# Minibinder variants against an Owenweeksia lipocalin-like protein

The target was the lipocalin-like domain-containing protein from Owenweeksia hongkongensis.

Target sequence: MKILKSTVLACAIAFASCSKDDKEDDQTSQPSAKAGEITYTLDGLTISGTGGGYNWEDTTYFVKHEDGLKQLSIYINGNTEGTYSVGSHTFERNKGFFAYYPDNQTAYEATSGEVKLSKIDGKKVTGTFSGTLTNSKDGSTMKLENGGFNAVTVSSW

Starting minibinder: MSLKEELKAAFKELLGSDVEVYGVEDDSKILRVFFPDPVDLEKVAELEKALAERGLEAERSSNVMLAIKGKGKDILAKLKEILEER

The two are predicted to dock like this:
């Protein structure tokens, strides 16, 4: 029996026997976002809520979650399913970007990680995101894990 | 001056802070204005209202980003009108 340290992958070998694994304690079993929602974990605190956004110029997908003054914004500078490495707020083609705003005056911008656009289904987009957020003013960081958006509706703009 | 430089100057005069501007190319239909430093968000809201009164759709997509639907040249013309009325 494998202890916590090794679970996943040893998983690939387990499938050679088709015995089915129930490694539900693995962090990969984190709940995905509900339909229409965004979820993400910031330094261990999980946040979820209704998402929405735009497809700007058919060249950028923008997805956002808001809760009062707090906001998470996600940008995907492309129009195809795939993985977009984190770039910057400069909207580099074929890069992703995301940022967390705990209030109107504070920004934690992704400085590493990726955004995956897993499915484009008409006006609905599904994907994942994760990385490190950095506040450029004081150098503090937050780790964003297990980010996901599921069938979030975007409008053409 | 280039169109991008004119836009940056107009936004700086209206908002009191330097901005970065993206989407100035001839075929772009959305101008994206990024606030690299703290901006007075009440001034941003006033600008959004002034743009809407002149038929320009704008969306503050984040606390550091304003998106304006339109070509940079048309947007610049409206910014100049707003500046002349202050």
């Amino acid at each position: 029996m494998k202890i916590l340290k090794s679970t996943v992958l040893a998983c690939a070998i387990a499938f050679a026997s088709c015995s089915k694994d129930d490694k539900e304690d693995d962090q990969t079993s984190q709940p995905s976002a509900k339909a229409g929602e965004i979820t993400y974990t910031l330094d261990g605190l999980t946040i979820s809520g209704t998402g929405g956004g735009y497809n700007w110029e058919d060249t950028t997908y923008f997805v956002k979650h808001e809760d009062g003054l707090k906001q998470l914004s996600i940008y995907i500078n492309g129009n195809t399913e795939g993985t977009y490495s984190v770039g910057s707020h400069t909207f580099e083609r074929n890069k992703g970007f995301f940022a967390y705003y705990p209030d109107n005056q504070t920004a934690y911008e992704a400085t590493s990680g990726e955004v995956k656009l897993s499915k484009i289904d008409g006006k609905k987009v599904t994907g994942t995101f994760s990385g490190t957020l950095t506040n450029s003013k004081d150098g503090s960081t937050m780790k964003l894990e297990n980010g996901g958006f599921n069938a979030v509706t975007v409008s053409s703009w | 001056m280039s169109l991008k430089e004119e836009l940056k100057a107009a936004f700086k005069e209206l908002l009191g802070s330097d901005v970065e501007v993206y989407g100035v190319e001839d075929d772009s239909k959305i101008l994206r204005v990024f606030f690299p430093d703290p901006v007075d968000l009440e001034k941003v809201a006033e600008l959004e209202k002034a743009l809407a009164e002149r038929g320009l759709e704008a969306e503050r997509s984040s606390n550091v980003m304003l998106a304006i639907k339109g070509k940079g040249k048309d947007i610049l013309a409206k910014l100049k009108e707003i500046l002349e009325e202050r």

The structures and binding effects described here may be plausible, but all were computed and none was measured.

## The binder's sheet and its margins

The first variant combined E20A with P38K and came out far behind the starting design, the initial baseline, in the prediction. The binder's Glu20, on strand 1, had hydrogen-bonded to the target's His89, and its loop residue Pro38 had rested against the target's Lys137. Alanine cannot make that side-chain bond, and a lysine at 38 would bring like charges together while loosening the loop. Either could have contributed, but the variant had no reliable pose to inspect.

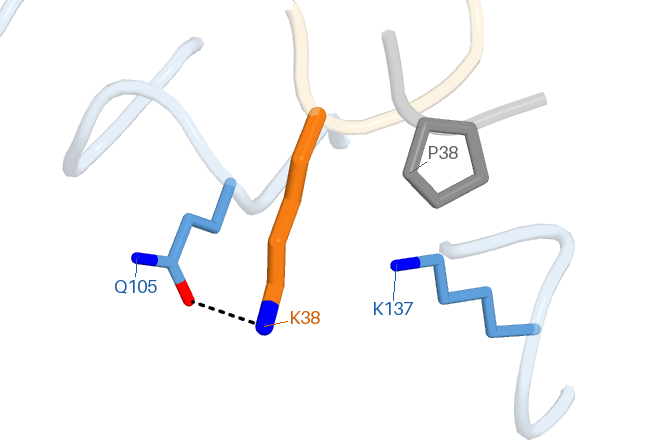
P38K near the target's Gln105 and Lys137, with the old side chain in gray, the new one in orange and target residues in blue. The close-ups each come from a single predicted structure, whose polar contacts are dashed; the description keeps to bonds found in a majority of the models.

K69V, on strand 4, was predicted to impair binding severely. The binder's Lys69 had lain against the target's Trp157, and with valine the complex could not be placed with confidence. Lysine's long hydrocarbon stem can cover an indole ring, and valine probably lacked the reach.

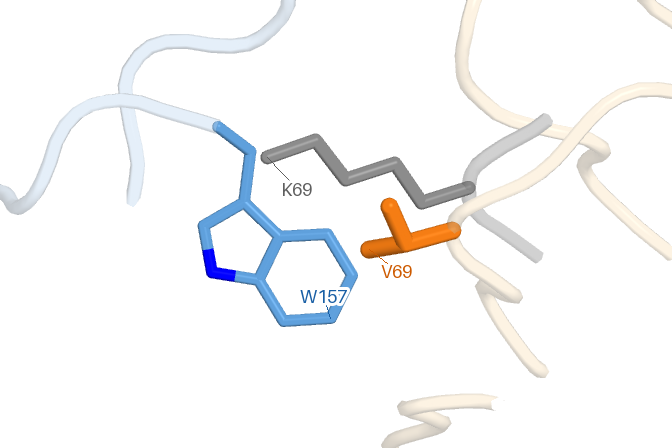
K69V beside the target's Trp157.

Y22T together with R32Y performed about level with the baseline in silico and was not adopted. On strand 1, the binder's Tyr22 had covered the target's Thr90 and Phe91, which threonine only grazed. On strand 2, Tyr32 kept the arginine's contacts with the target's Trp56 and Phe91, and hydrogen-bonded to the target's Glu57 instead of Thr60. The binder's Phe34 also picked up Thr90 and Phe91, although its Glu20 lost the bond to His89. Aromatic rings at 32 and 34 may have made up for the one removed at 22.

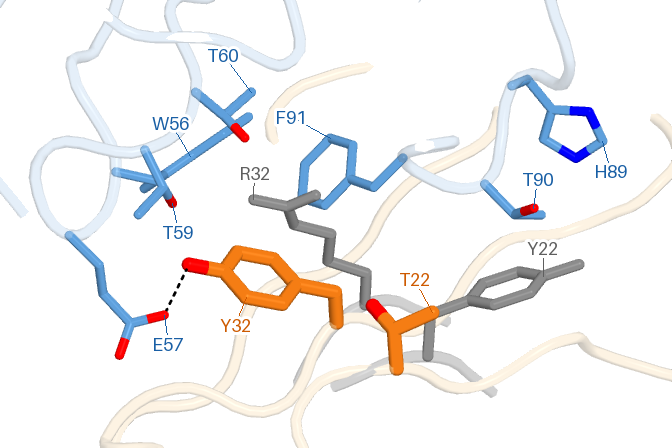
R32Y and Y22T among the target's Trp56, Glu57, Thr60, Thr90 and Phe91.

With I30K, the design underperformed the baseline by a wide margin in silico. The binder's Ile30, on strand 2, had nestled against the target's Trp56, Glu57 and Trp157, with a backbone hydrogen bond to that glutamate. Lysine might look like a good partner for Glu57, yet no dependable pose emerged. The tryptophans seemingly needed a compact, nonpolar neighbor more than the glutamate needed a countercharge.

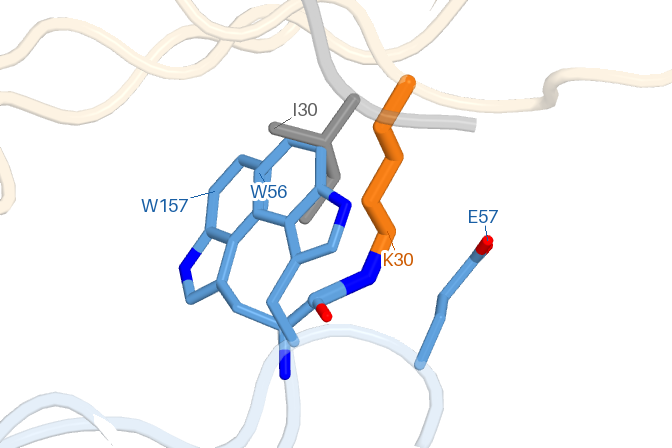
I30K with the target's Trp56, Glu57 and Trp157.

The pair R32T and A58L was predicted to impair binding greatly. The binder's Arg32 had stretched across the target's Trp56 and Phe91 and bonded to Thr60, while its Ala58, on strand 3, had scarcely reached the target's Trp157. Threonine is much shorter than either arginine or the tyrosine tolerated earlier, so lost coverage of the rings is a reasonable guess. With the pose uncertain and two swaps present, the leucine could not be ruled out.

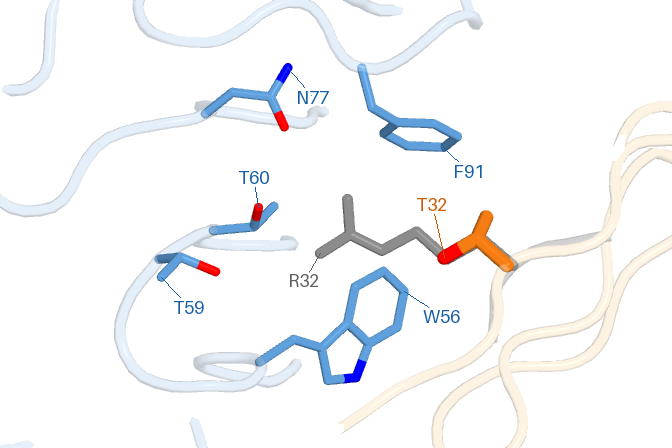
R32T overlaid on the baseline's pose, near the target's Trp56, Thr60 and Phe91.

Y22S on its own came out far behind in the prediction. It removed the binder ring that had covered the target's Thr90 and Phe91, and no trustworthy pose remained. Threonine had been tolerated here, but only tested alongside Tyr32. That tyrosine may have compensated, or threonine's methyl group and preference for strands may have supplied something serine lacks.

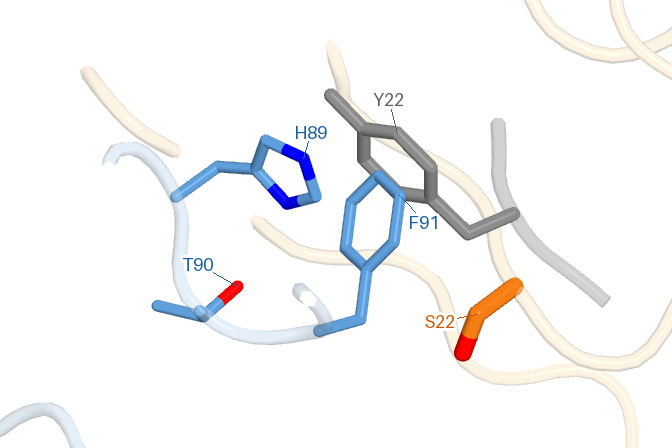
Y22S next to the target's His89, Thr90 and Phe91.

I68F, on strand 4, heavily underperformed the baseline in silico. The binder's Ile68 had only brushed the target's Trp157, so its contacts do not explain why the variant lacked a credible pose. Its neighbors Ala67 and Lys69 both faced the target, so position 68 probably pointed into the binder's core, where a phenyl ring may not have fitted.

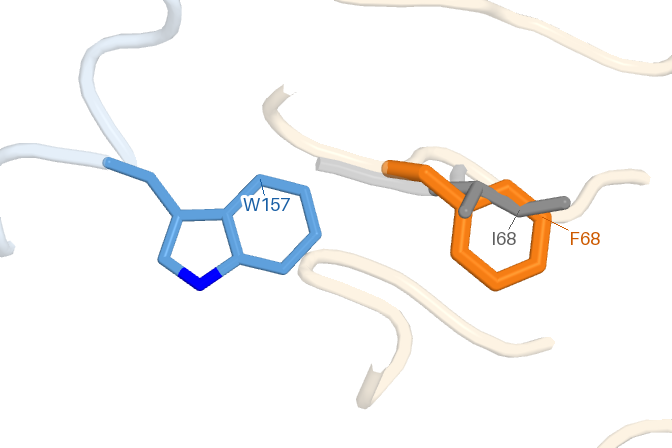
I68F superimposed on the baseline's pose, with the target's Trp157.

## The binder's loops on either side of strand 2

Combining S28N and K29M was predicted to impair binding sharply. Both binder residues had hydrogen-bonded to the target's Glu57, Lys29 through its backbone, and the variant yielded no convincing pose. Methionine can make the same backbone bond in principle, so a changed loop shape or the loss of positive charge near the glutamate may have been responsible. The two effects could not be separated.

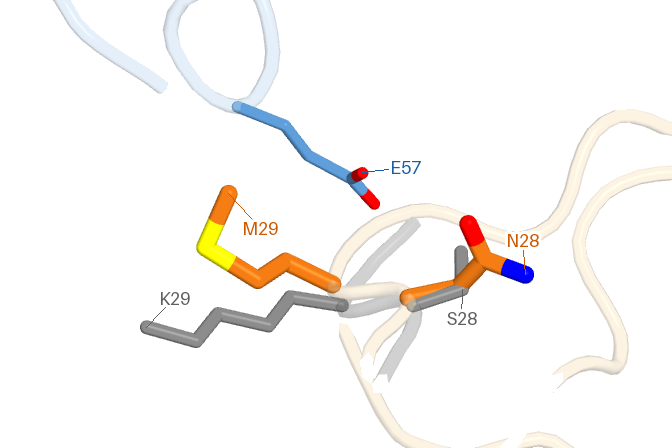
K29M and S28N laid onto the baseline's pose beside the target's Glu57.

S28F came out behind in the prediction, though less drastically. The binder's Ser28 had bonded to the target's Glu57, whereas phenylalanine leaned on the target's Thr59 and Phe91. The binder's Met65 gained the target's Trp56, but its Glu20, Tyr22 and Arg32 lost their links to the target's His89, Thr90 and Thr60, respectively. The added nonpolar contact apparently did not repay the loss of a small hydrogen-bond donor.

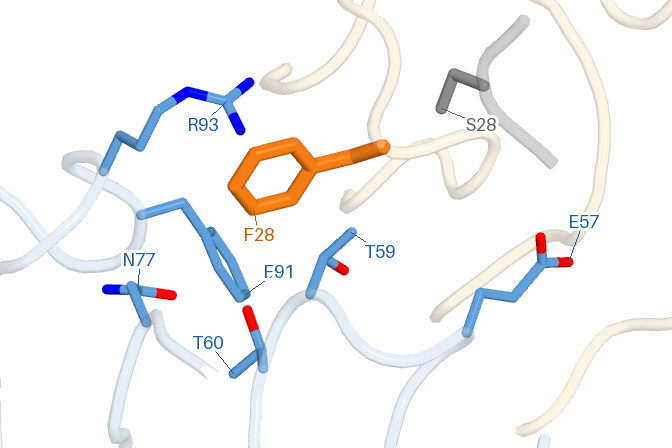
S28F amid the target's Glu57, Thr59, Thr60 and Phe91.

P38Q also underperformed in silico. Where the binder's proline had sat against the target's Lys137, glutamine made only glancing contact with that residue and Gln105. The binder's Phe34 and Met65 gained contacts with the target's Phe91 and Trp56, yet the design still fell behind. Both variants that replaced Pro38 did worse, which suggests that its rigid ring helped shape the loop.

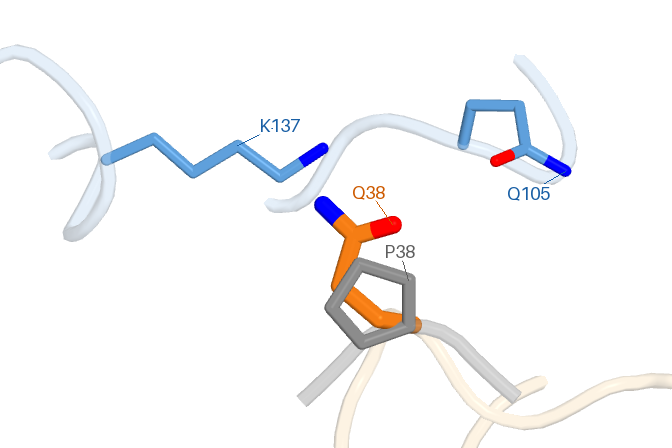
P38Q near the target's Gln105 and Lys137.

## The sheet face opposite His89 and Trp157

A variant carrying F34E and A67F was predicted to impair binding. On strand 2, the binder's Phe34 had lain against the target's His89, and glutamate instead put a negative charge close to the target's Glu109. On strand 4, Phe67 kept the alanine's contacts with the target's Trp56 and Trp157 and added Phe91. The binder's Glu20, Tyr22 and Arg32 lost the same links as with S28F. Charge repulsion is a likely cause, though the larger ring may also have crowded the interface.

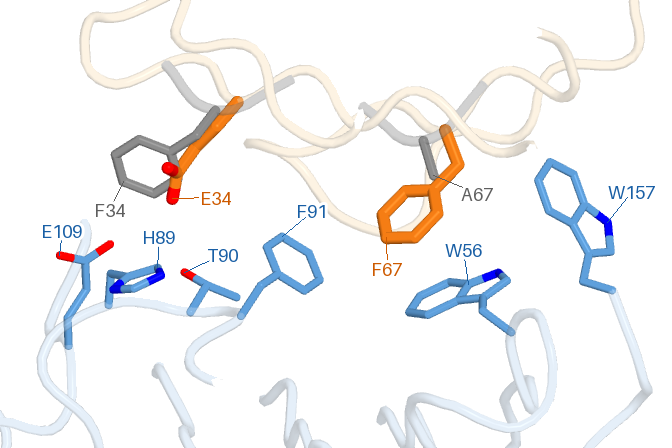
A67F and F34E with the target's Trp56, His89, Phe91, Glu109 and Trp157.

L41V plus E59G came out behind the baseline in the prediction. In helix 2, valine hardly reached the target's Asn104, which the binder's Leu41 had touched. On strand 3, the binder's Glu59 had lain along the target's Tyr54 and Trp157 and formed a salt bridge with the target's Lys64, while glycine held no lasting contact. Losing that side chain looks the costlier change, particularly as glycine tends to destabilize strands, but neither swap was tried alone.

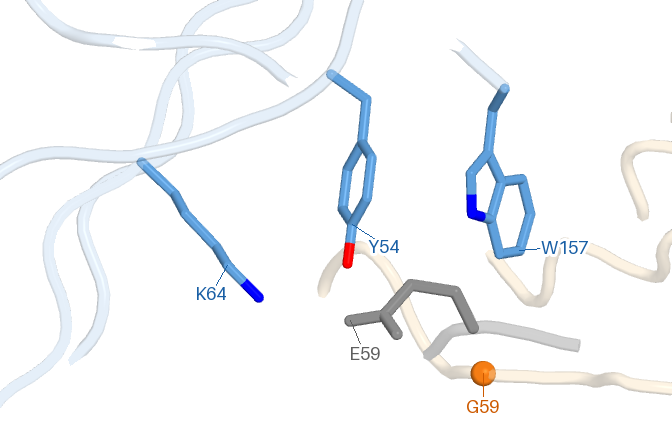
E59G facing the target's Tyr54, Lys64 and Trp157.

A58W underperformed the baseline in silico. Despite its size, the binder's new tryptophan only skimmed the target's Trp157, as alanine had. The binder's Phe34 and Met65 gained contacts, while its Glu20, Tyr22 and Arg32 again lost their links to the target's His89, Thr90 and Thr60. The bulky ring may have disturbed the binder's own packing, but the contacts give no clear explanation.

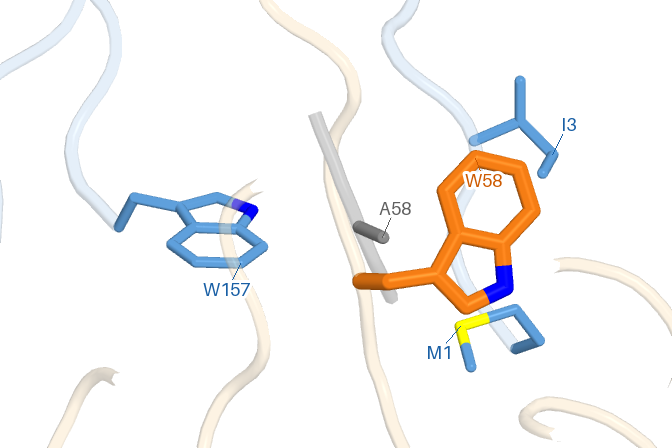
A58W with the target's Met1, Ile3 and Trp157.

F34K with A58M was predicted to improve binding, and this variant became the baseline. The binder's Lys34 traded the phenylalanine's contact with the target's His89 for a hydrogen bond to Thr90 and a salt bridge with Glu109, while its Met58 stayed at the fringe of the target's Trp157. The binder's Arg32 formed a salt bridge with the target's Glu57, and the backbones of its Ser61 and Asn63 bonded to the target's Lys64 and Gln71.

Set beside the F34E variant, this suggests that position 34 benefited from a charge opposite to that of the target's Glu109, although both variants included a second swap. The links from the binder's Glu20, Tyr22 and Arg32 to the target's His89, Thr90 and Thr60 vanished here too, so losing them cannot by itself explain the earlier setbacks.

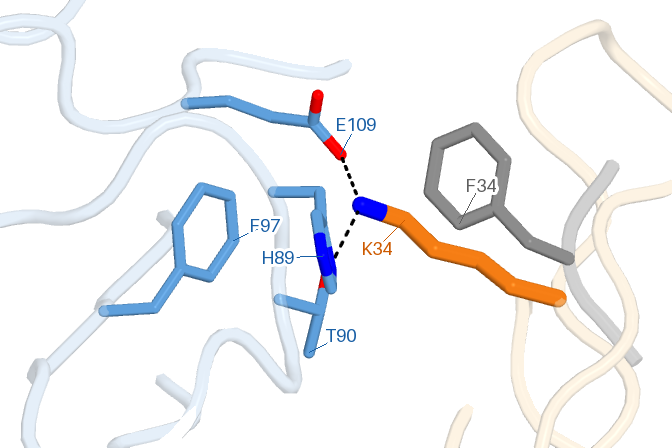
F34K among the target's His89, Thr90, Phe97 and Glu109.

## The turn from strand 3 into strand 4

Adding A9E and V64K gave a variant that came out ahead in the prediction and replaced the baseline. Position 9, in the binder's first helix, had no stable target contact before or after. In the loop, the binder's Lys64 kept the valine's contact with the target's Tyr101 and extended to Ala107. The binder's Ser62 gained packing and a hydrogen bond with Tyr101, and its Ser61 bonded to the target's Tyr75, while its Pro38 slipped off the target's Gln105. Lysine's longer reach is the more direct explanation, though Glu9 may have helped through the helix.

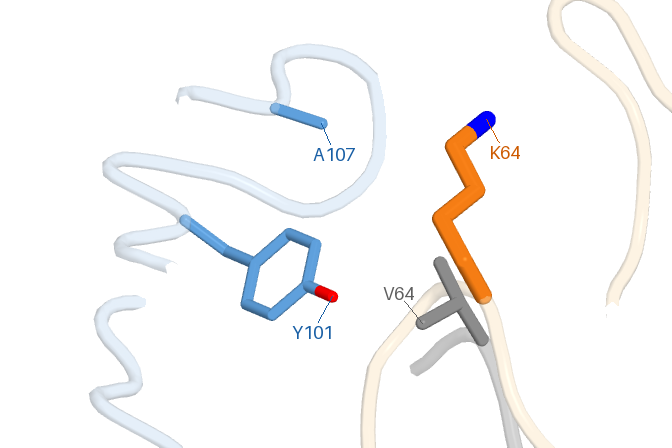
V64K beside the target's Tyr101 and Ala107.

S61I, on strand 3, outperformed that baseline in silico and was kept. The binder's serine had touched the target's Trp56 and Phe62 and hydrogen-bonded to Tyr75. Isoleucine gave up the bond and settled against the target's Trp56, Tyr75 and Phe91, an aromatic cluster that plausibly preferred a branched, nonpolar side chain to a hydroxyl.

The pose shifted as well. The binder's Leu41 reached the target's Gln105 and Thr106, and its Lys34 bonded to the backbone of the target's His89 instead of to Thr90. The binder's Ile30 lost its backbone bond to the target's Glu57, and its Tyr22 moved off His89.

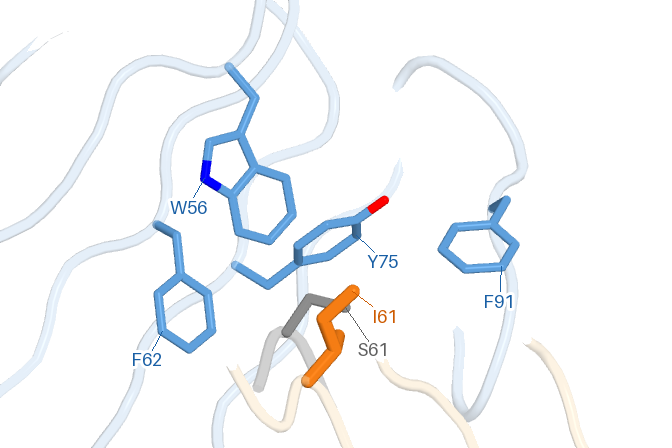
S61I with the target's Trp56, Phe62, Tyr75 and Phe91, the earlier binder being overlaid on the new pose.

## What this target wants from a binder

The best design overall carried A9E, F34K, A58M, S61I and V64K. It came out far ahead of the starting design in the prediction, with a confidently modelled interface.

Final minibinder: MSLKEELKEAFKELLGSDVEVYGVEDDSKILRVKFPDPVDLEKVAELEKALAERGLEMERISNKMLAIKGKGKDILAKLKEILEER

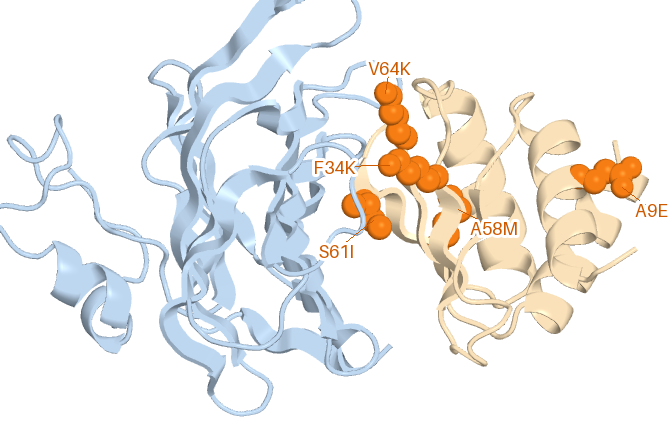
The whole final complex, with the target in pale blue, the binder in pale orange and side chains that differ from the start as orange spheres.

The predictions favored a binder sheet that covered the target's Trp56, Phe91 and Trp157. That meant branched, nonpolar residues at binder positions 30 and 61, a long side chain at 69, and substantial ones at 22 and 32, although threonine was tolerated at 22 alongside Tyr32. The binder's Met65 and Ala67 completed this surface.

Around it, the predictions favored complementary polar groups. The binder's Ser28, Lys29 and Arg32 engaged the target's Glu57, and its Glu59 paired with the target's Lys64. Lysines at binder positions 34 and 64 each arrived with a second swap and ended up by the target's His89, with the earlier salt bridge to Glu109 no longer evident. The binder's Leu41 and Glu42 met the target's loop around Asn104.

The single swaps that the predictions disfavored put lysine at binder position 30, shrank 22 to serine or 69 to valine, replaced Pro38, or added aromatic bulk at 28, 58 or 68. Glutamate at 34, threonine at 32 and glycine at 59 also looked worth avoiding, though that evidence came only from paired swaps.